Engineer: The target is the bacterial ribonuclease VapC: MILVDTSAWIDFFRGRRPLAEMVQQSLEANQVAICGPVMTEILRGFKSEKERNVVLPLLEGCRFLSQPDRLWEDAGNCGFHLRRIGKTVKTLDLLIACYAMAHSATILTSDGDFALMKKAGLDIGILP

The starting minibinder is: MSEEEKEEKKERIVKQILIQIYAILLKAFRENGFDPDSEAMLDYLSYLLNQAAEALRKILDEQ

Predicted structure:
Amino acid sequence: MILVDTSAWIDFFRGRRPLAEMVQQSLEANQVAICGPVMTEILRGFKSEKERNVVLPLLEGCRFLSQPDRLWEDAGNCGFHLRRIGKTVKTLDLLIACYAMAHSATILTSDGDFALMKKAGLDIGILP
Amino acid sequence: MSEEEKEEKKERIVKQILIQIYAILLKAFRENGFDPDSEAMLDYLSYLLNQAAEALRKILDEQ
């Protein structure tokens, strides 16, 4: 199961390689998952209501990951510990990482925040 | 299975097929130099996806 983050969705919609092709292949294999934080960012990023009305219903074909029981505490604690070692990452990326860990999903992304989290000891898989 | 559960399953199948069709169309458009973000292409994509959805629902209703 592949959790496609917002950077990878943007690359897919804009046709930017290599992530656009990786998202395409994951969709064709029915392996794509989406979580609430990613959905929020996608909705904010639509260029027009017409684009939203085409795309949003299609995203319902992806597997939606349920909110982890301790999402807020776990994401907050992760961000706190990262800051104490001199690393700052976006709050939404902390939330996405928590969804990935709770659901054993691999994160498909071009965002460097996830590599920082993994290097800091978070048990997350990252693609590419 | 309740009638509501059957309808939910049907719609899930339709959406799973439609997102794959959408992904194939986007790839084809990009590879041929079309801008899938243009208003004209969004209108055409919406039309095609609605036609496919209607056809898929009819096929599933006959099963």
């Amino acid at each position: 199961m592949i959790l496609v983050d917002t950077s990878a969705w943007i690359d897919f919609f804009r046709g930017r390689r290599p992530l656009a092709e990786m998202v395409q292949q994951s969709l064709e294999a029915n392996q794509v998952a989406i979580c609430g934080p990613v959905m929020t960012e996608i909705l904010r990023g639509f260029k027009s209501e017409k684009e939203r009305n085409v795309v949003l219903p299609l995203l319902e074909g992806c597997r939606f990951l349920s909110q982890p029981d301790r999402l807020w505490e776990d994401a907050g604690n992760c961000g706190f510990h990262l800051r104490r070692i001199g690393k700052t990452v976006k709050t939404l990326d902390l939330l996405i990482a928590c969804y990935a860990m709770a659901h054993s999903a691999t994160i498909l992304t071009s965002d460097g925040d996830f590599a920082l989290m993994k290097k800091a000891g978070l048990d997350i898989g990252i693609l590419p | 299975m309740s009638e509501e559960e059957k309808e939910e399953k049907k719609e899930r199948i339709v959406k799973q097929i439609l997102i794959q069709i959408y992904a194939i169309l986007l790839k084809a458009f990009r590879e041929n130099g079309f801008d899938p973000d243009s208003e004209a292409m969004l209108d055409y994509l919406s039309y095609l996806l609605n036609q496919a959805a209607e056809a898929l629902r009819k096929i599933l209703d006959e099963q």

How does it sit on the target?

Analyst: Every structure and binding effect here is computed, and none is measured. On the binder's first helix, I19, Y22 and L26 cover a hydrophobic patch formed by target F12, L27 and L58. On either side, K15 forms a salt bridge with target E60 and R30 hydrogen-bonds to the backbone of target F12. Loop residue D37 pairs with target K47 but lies near the like-charged target E51. On the second helix, E39, L42 and D43 gather around target K50, and L49 meets target L58.

Engineer: Each step starts from the best design so far, the parent sequence. What's the binding outcome of A23L+L42A?

Analyst: A predicted reduction. L23 reaches target F12, L27 and E28 but loses alanine's backbone hydrogen bond to target Q24. Where L42 rests on target K50 and E51, A42 only grazes target K50 and V54. Either loss could outweigh the new packing.

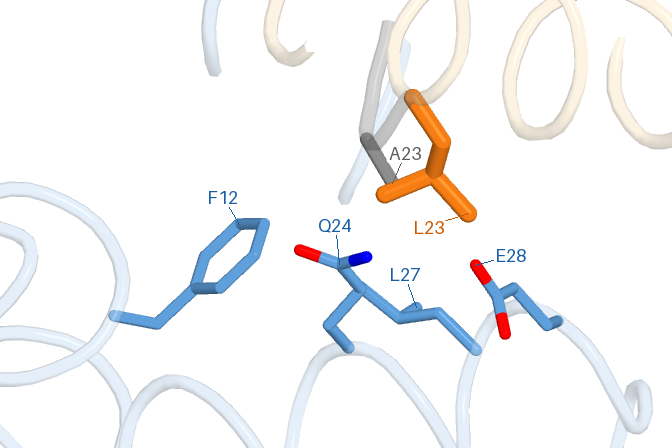
A23L near target F12, Q24, L27 and E28, with the old side chain gray, the new one orange and target residues blue. Each close-up shows one of several predicted models, with close polar atoms joined by dashes; only those that persist from model to model count as bonds in the text.

Engineer: Does Y22R+L49Q bind more tightly or more loosely than the parent sequence?

Analyst: Far more loosely, by prediction, with no reliable placement on the target. Y22 and L49 both lie against target L58, and a charged arginine and polar glutamine are probably poor partners for that leucine.

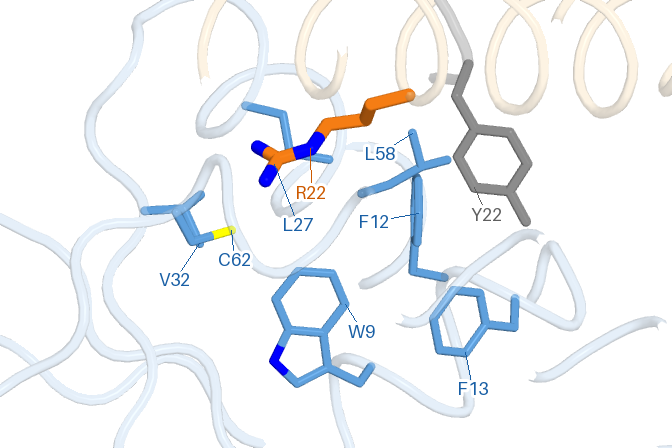
Y22R laid onto the parent's pose, with target F12, F13, L27 and L58.

Engineer: Is I19E+D43S+L49K a gain-of-affinity combination?

Analyst: No, predicted affinity falls sharply, and the binding position becomes uncertain. Charges replace I19 and L49 beside target L58, while serine cannot keep D43's salt bridge to target K50. Burying charge on a hydrophobic patch is a likely cost.

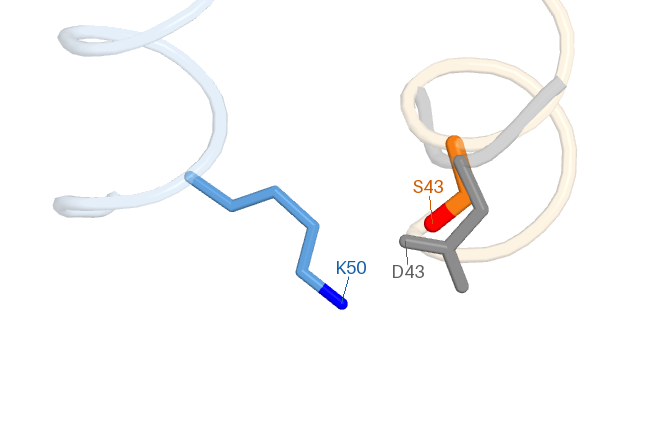
D43S overlaid on the parent's pose beside target K50.

Engineer: Evaluate I19V+D37N+Y44I: better binder, worse binder, or equivalent?

Analyst: About equivalent as modelled, so the parent sequence stays. V19 keeps target L58 but loses target L27. N37 exchanges aspartate's attraction to target K47 and repulsion from target E51 for a hydrogen bond to the backbone of target F13. Position 44 makes no lasting contact either way. Gains and losses may cancel.

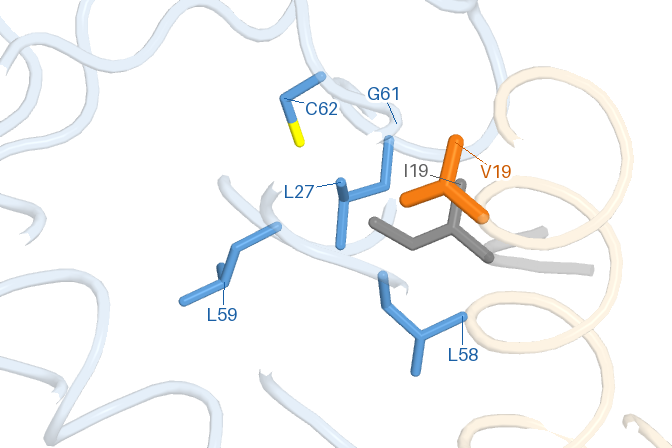
I19V with target L27, L58, L59 and G61.

Engineer: What happens to binding with K15N+Y22Q+R30N?

Analyst: A large predicted reduction, with no dependable pose. The step removes the charge that pairs with target E60, the ring against target L58 and the arginine reaching the backbone of target F12. Their separate costs are unresolved.

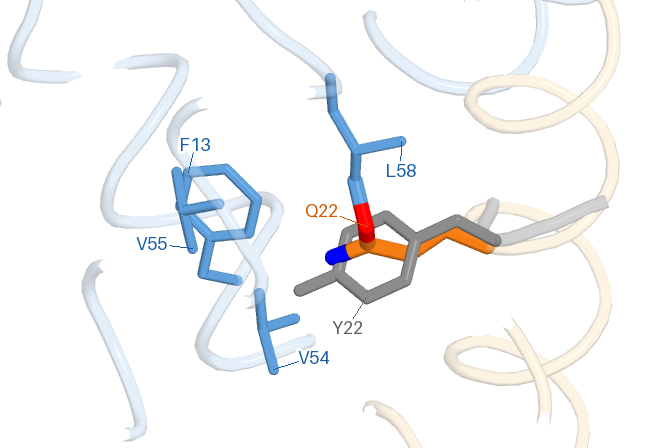
Y22Q with target F13, V54, V55 and L58.

Engineer: Is K27A+R30K tighter or looser than the parent sequence?

Analyst: Looser in the prediction, and its placement is unclear. Alanine lacks the long chain K27 lays against target Q24. Lysine retains R30's charge, but may not reproduce its hydrogen bond to the backbone of target F12.

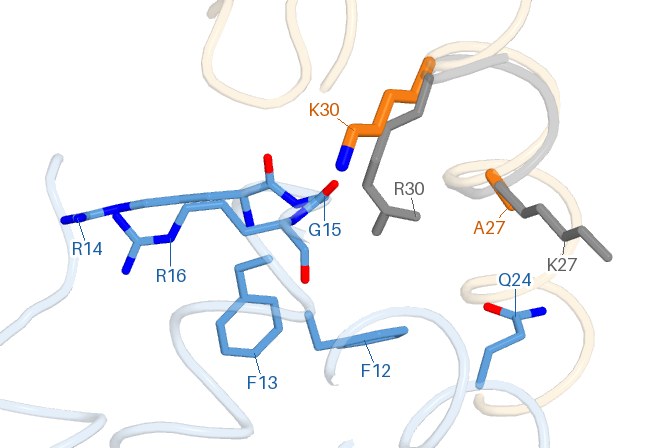
K27A+R30K laid onto the parent's pose, with target F12, F13, G15 and Q24.

Engineer: Does R12Q+Q16T gain affinity?

Analyst: Yes, predicted affinity improves, and this becomes the parent sequence. R12 has no stable partner, whereas Q12 hydrogen-bonds to the backbone of target E60. T16, like the glutamine before it, only brushes the surface near target G61. Elsewhere, I19 gains target G61, Y22 gains target F12 and L26 gains target F13, suggesting that the first helix seats more closely.

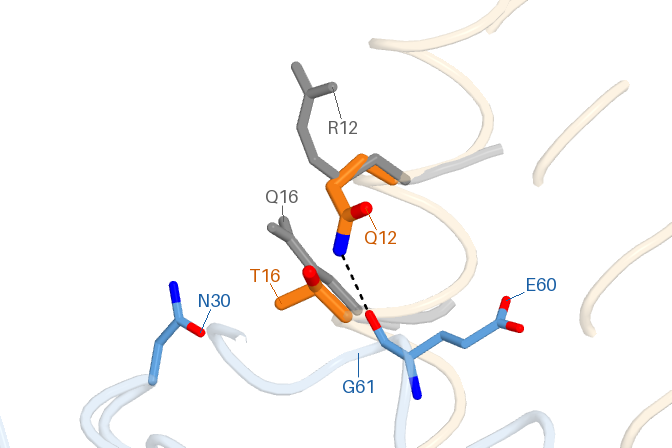
R12Q+Q16T with target N30, E60 and G61.

Engineer: Is T16M+L42V+D43N better, worse or equivalent?

Analyst: A much worse binder, as computed. M16 still just skims the target, V42 loses target E51, and N43 has a neutral hydrogen bond to target K50 in place of the salt bridge. Despite some new contacts, Y22 and L26 both leave target F12, so the disturbance seems to spread.

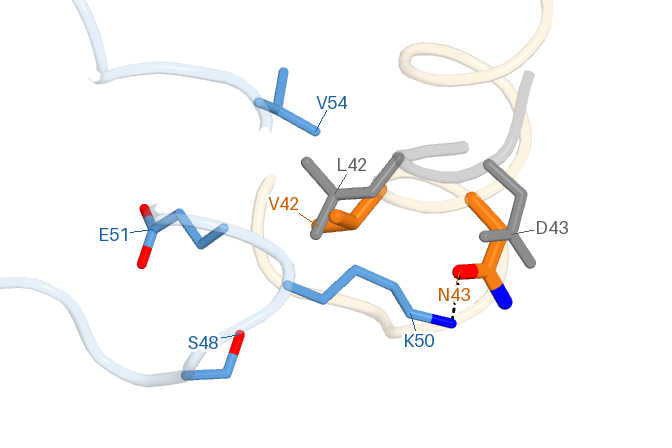
L42V+D43N with target K50, E51 and V54.

Engineer: What's the outcome of K15R+L26H+R30E?

Analyst: A reduction in predicted binding. R15 rests on target G61 without lysine's salt bridge to target E60. H26 trades leucine's packing on target F12 and F13 for packing and a hydrogen bond with target R14. E30 loses the backbone bond that R30 makes to target F13 in this parent. The new contacts apparently fail to compensate.

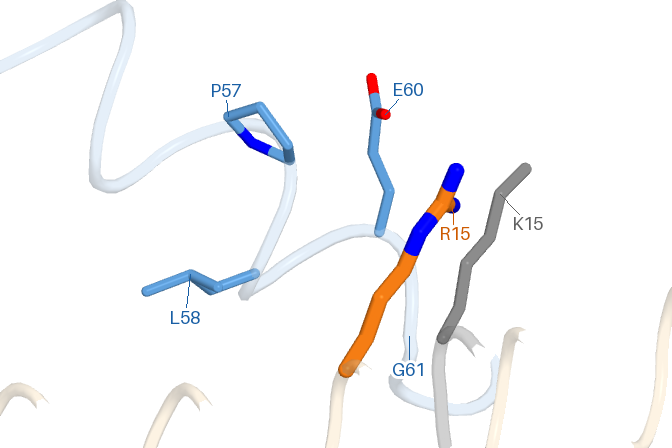
K15R with target P57, L58, E60 and G61.

Engineer: Does Y22H+D37N bind more tightly or more loosely?

Analyst: It is expected to bind much more loosely. The smaller ring keeps target L58 and finds target V54, but leaves target F12 and F13. N37 bonds to the backbone of target F13, giving up D37's salt bridges with target R14 and K47. K15 also loses its bridge to target E60. These losses may add up.

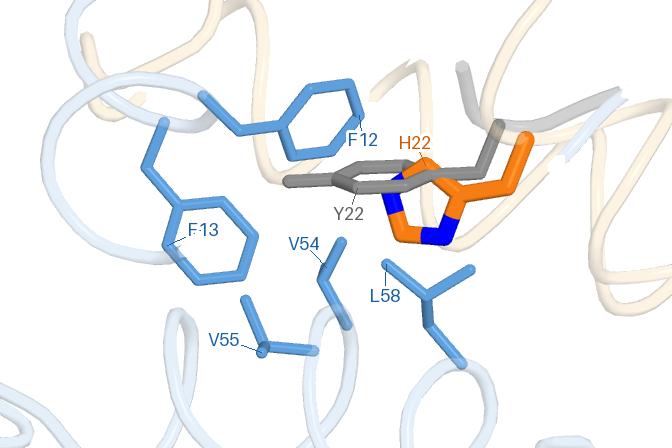
Y22H with target F12, F13, V54 and L58.

Engineer: Is A23Q+E39L a gain in affinity?

Analyst: No, computed affinity drops steeply, and no clear pose emerges. A23 fits against target F12 and Q24, where glutamine may be too bulky. Leucine cannot replace E39's salt bridge to target K50.

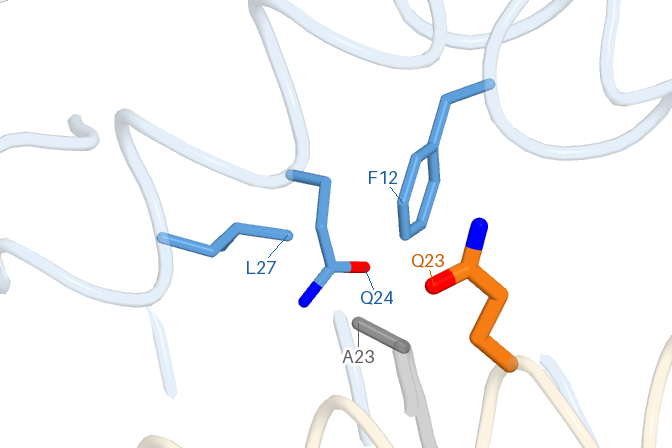
A23Q with target F12, Q24 and L27.

Engineer: Evaluate A23K+E39L: better, worse or equivalent?

Analyst: Far worse by prediction, again without a trustworthy pose. Lysine may likewise crowd alanine's place against target F12 and Q24. Both steps share E39L, however, so the lost salt bridge could explain both.

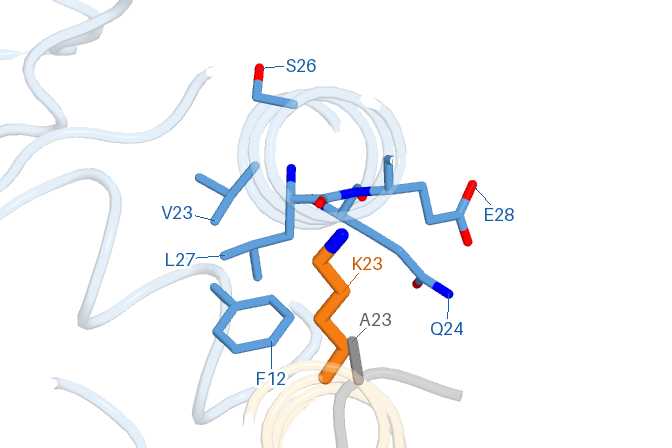
A23K overlaid on the parent's pose, with target F12, Q24, L27 and E28.

Engineer: What does T16F+D37N do to binding?

Analyst: It is predicted to reduce it. F16 makes fuller contact with target N30 than threonine does, but I19 loses target L59 and G61. N37 gives up aspartate's salt bridges and only grazes target F13 and E51, so the loop seems to get little in return.

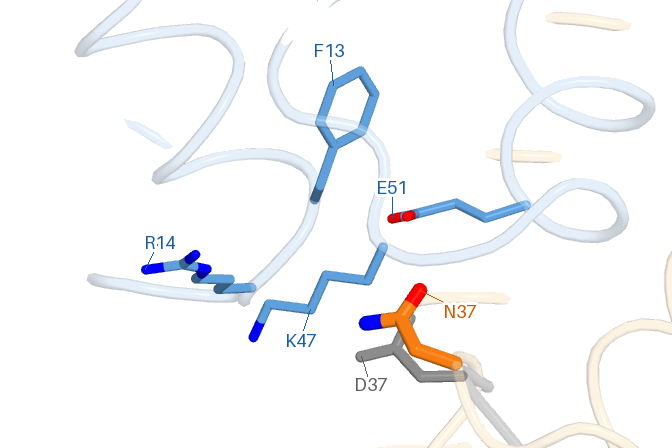
D37N with target F13, R14, K47 and E51.

Engineer: Is T16Q+Q20Y tighter or looser than the parent sequence?

Analyst: Much looser, as modelled. Position 16 stays marginal, and Y20 lies against target E28 as Q20 does. Q12's hydrogen bond moves from the backbone of target E60 to that of target G61, and L49 leaves target L58. These modest shifts don't readily explain so large a drop.

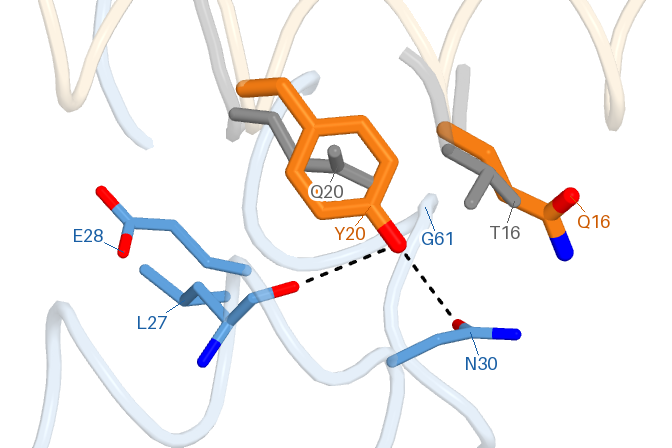
T16Q+Q20Y with target L27, E28, N30 and G61.

Engineer: Does L18F+L42E raise affinity?

Analyst: No, expected affinity is far lower, and the binder has no well-defined position. Phenylalanine adds bulk where L18 just reaches target L58. Glutamate replaces a leucine lying on target K50 and E51, plausibly losing packing and repelling the latter.

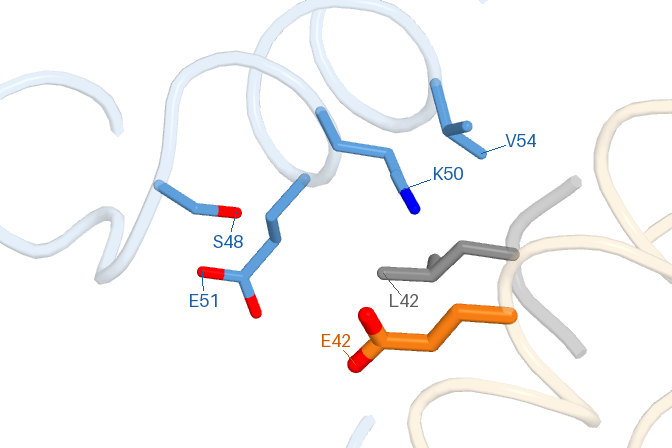
L42E with target S48, K50, E51 and V54.

Engineer: Is I24T+L26F+R30T better, worse or equivalent?

Analyst: A far worse predicted binder, with its pose unresolved. I24 has only light contact with target Q24 and E28, so the other substitutions may matter more. Phenylalanine may not fit L26's place against target F12 and F13, and threonine is probably too short for R30's backbone bond.

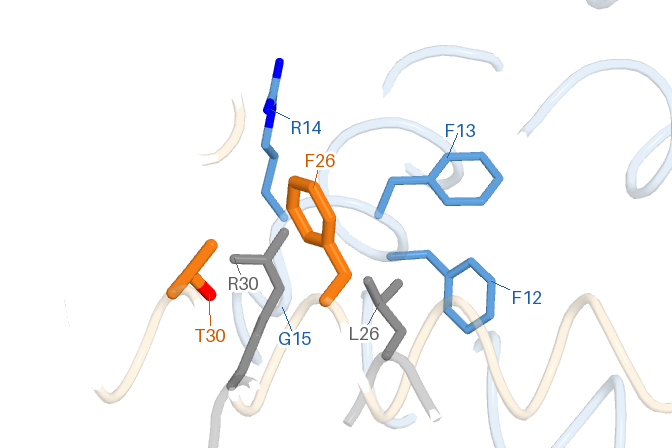
L26F+R30T with target F12, F13, R14 and G15.

Engineer: What's the binding outcome of Q12G+I19V+K27V?

Analyst: A computed reduction. G12 loses the bond to the backbone of target E60, and K15 loses its salt bridge there too. V19 drops target L59, while V27 keeps lysine's contact with target Q24. Glycine may also loosen the helix.

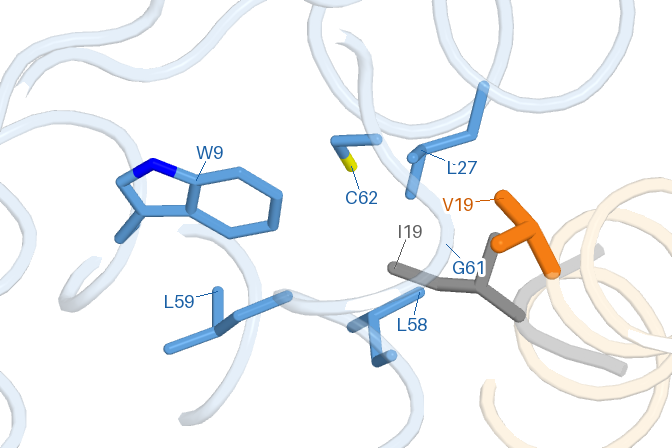
I19V with target W9, L27, L58, L59 and G61.

Engineer: Does I19A+Y22H+S46Q bind more tightly or more loosely?

Analyst: More tightly, by prediction, and all three enter the parent sequence. A19 keeps target G61 but gives up target L27, L58 and L59. H22 leaves target F12 and F13 to lie on target V54 and L58, and Q46 settles against target V54, which serine hardly reaches. Q12 and K15 let go of target E60, but A23 gains target L27, I24 meets target E28, and Q20 bonds to that glutamate's backbone. Since Y22H fares badly alongside D37N, its value seems to depend on context, perhaps on smaller side chains letting the helix reseat.

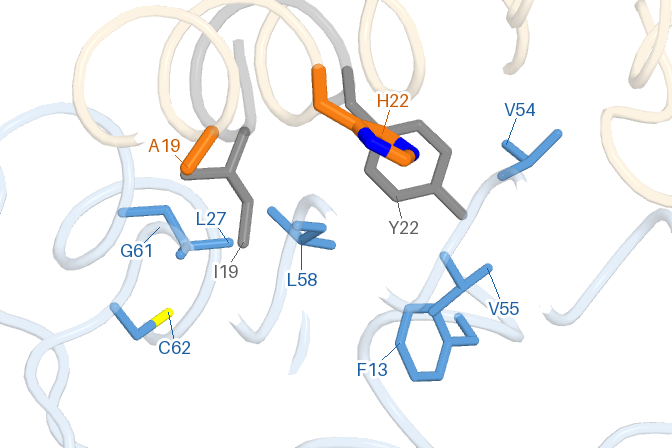
I19A+Y22H with target F13, L27, V54, L58 and G61.

Engineer: Is D37N+M41G a gain-of-affinity pair?

Analyst: Yes, modelled affinity improves, and both are kept. In this parent, D37 has no salt bridges but remains near target E51. Asparagine removes that like charge and hydrogen-bonds to the backbone of target F13. The earlier D37N steps have salt bridges to lose, which may explain the difference. Q12 and K15 also regain target E60. Position 41 has no consistent contact before or after, though an indirect contribution is possible.

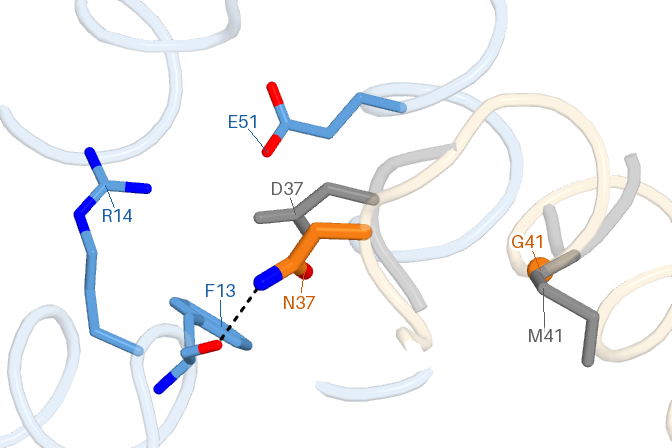
D37N+M41G with target F13, R14 and E51.

Engineer: Which design is best overall?

Analyst: The one carrying R12Q+Q16T+I19A+Y22H+D37N+M41G+S46Q. It is predicted to bind far better than the start, with a confidently modelled interface: MSEEEKEEKKEQIVKTILAQIHAILLKAFRENGFDPNSEAGLDYLQYLLNQAAEALRKILDEQ

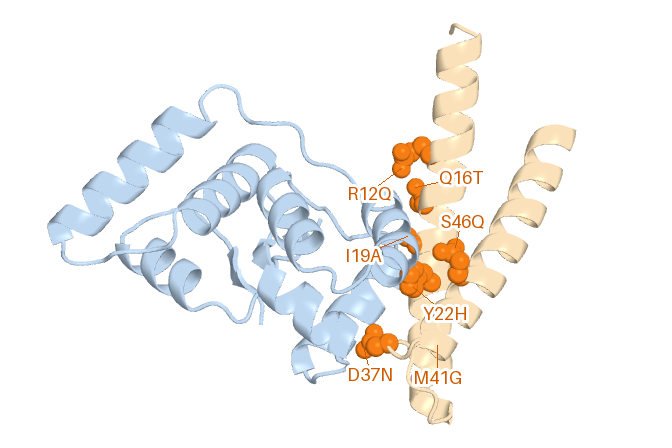
The final complex, with the target pale blue, the binder pale orange and side chains that differ from the start as orange spheres.

Engineer: What does this target want from a binder?

Analyst: Substitutions always come in groups here, so preferences at single positions are inferences. The predictions favor compact side chains along the hydrophobic patch: A23 against target L27, L26 against target F12, and A19 with H22 over target L58, accompanied by Q46 on target V54.

Around that patch, they favor polar side chains that reach the target's backbone: Q12 to target E60, Q20 to target E28, and R30 to target F12 and F13. Neutral N37 suits target F13 once aspartate has no salt bridge to offer. Complementary charges remain at the edges, with K15 facing target E60 and both E39 and D43 facing target K50, while L42 packs across target K50, E51 and V54.

The predictions disfavor combinations that put charge at binder positions 19, 22 or 49, enlarge A23 or T16, remove the acids facing target K50, or replace K15, L26, R30 or L42. They also favor judging each substitution in its setting, since Y22H and D37N each appear in both losing and winning steps.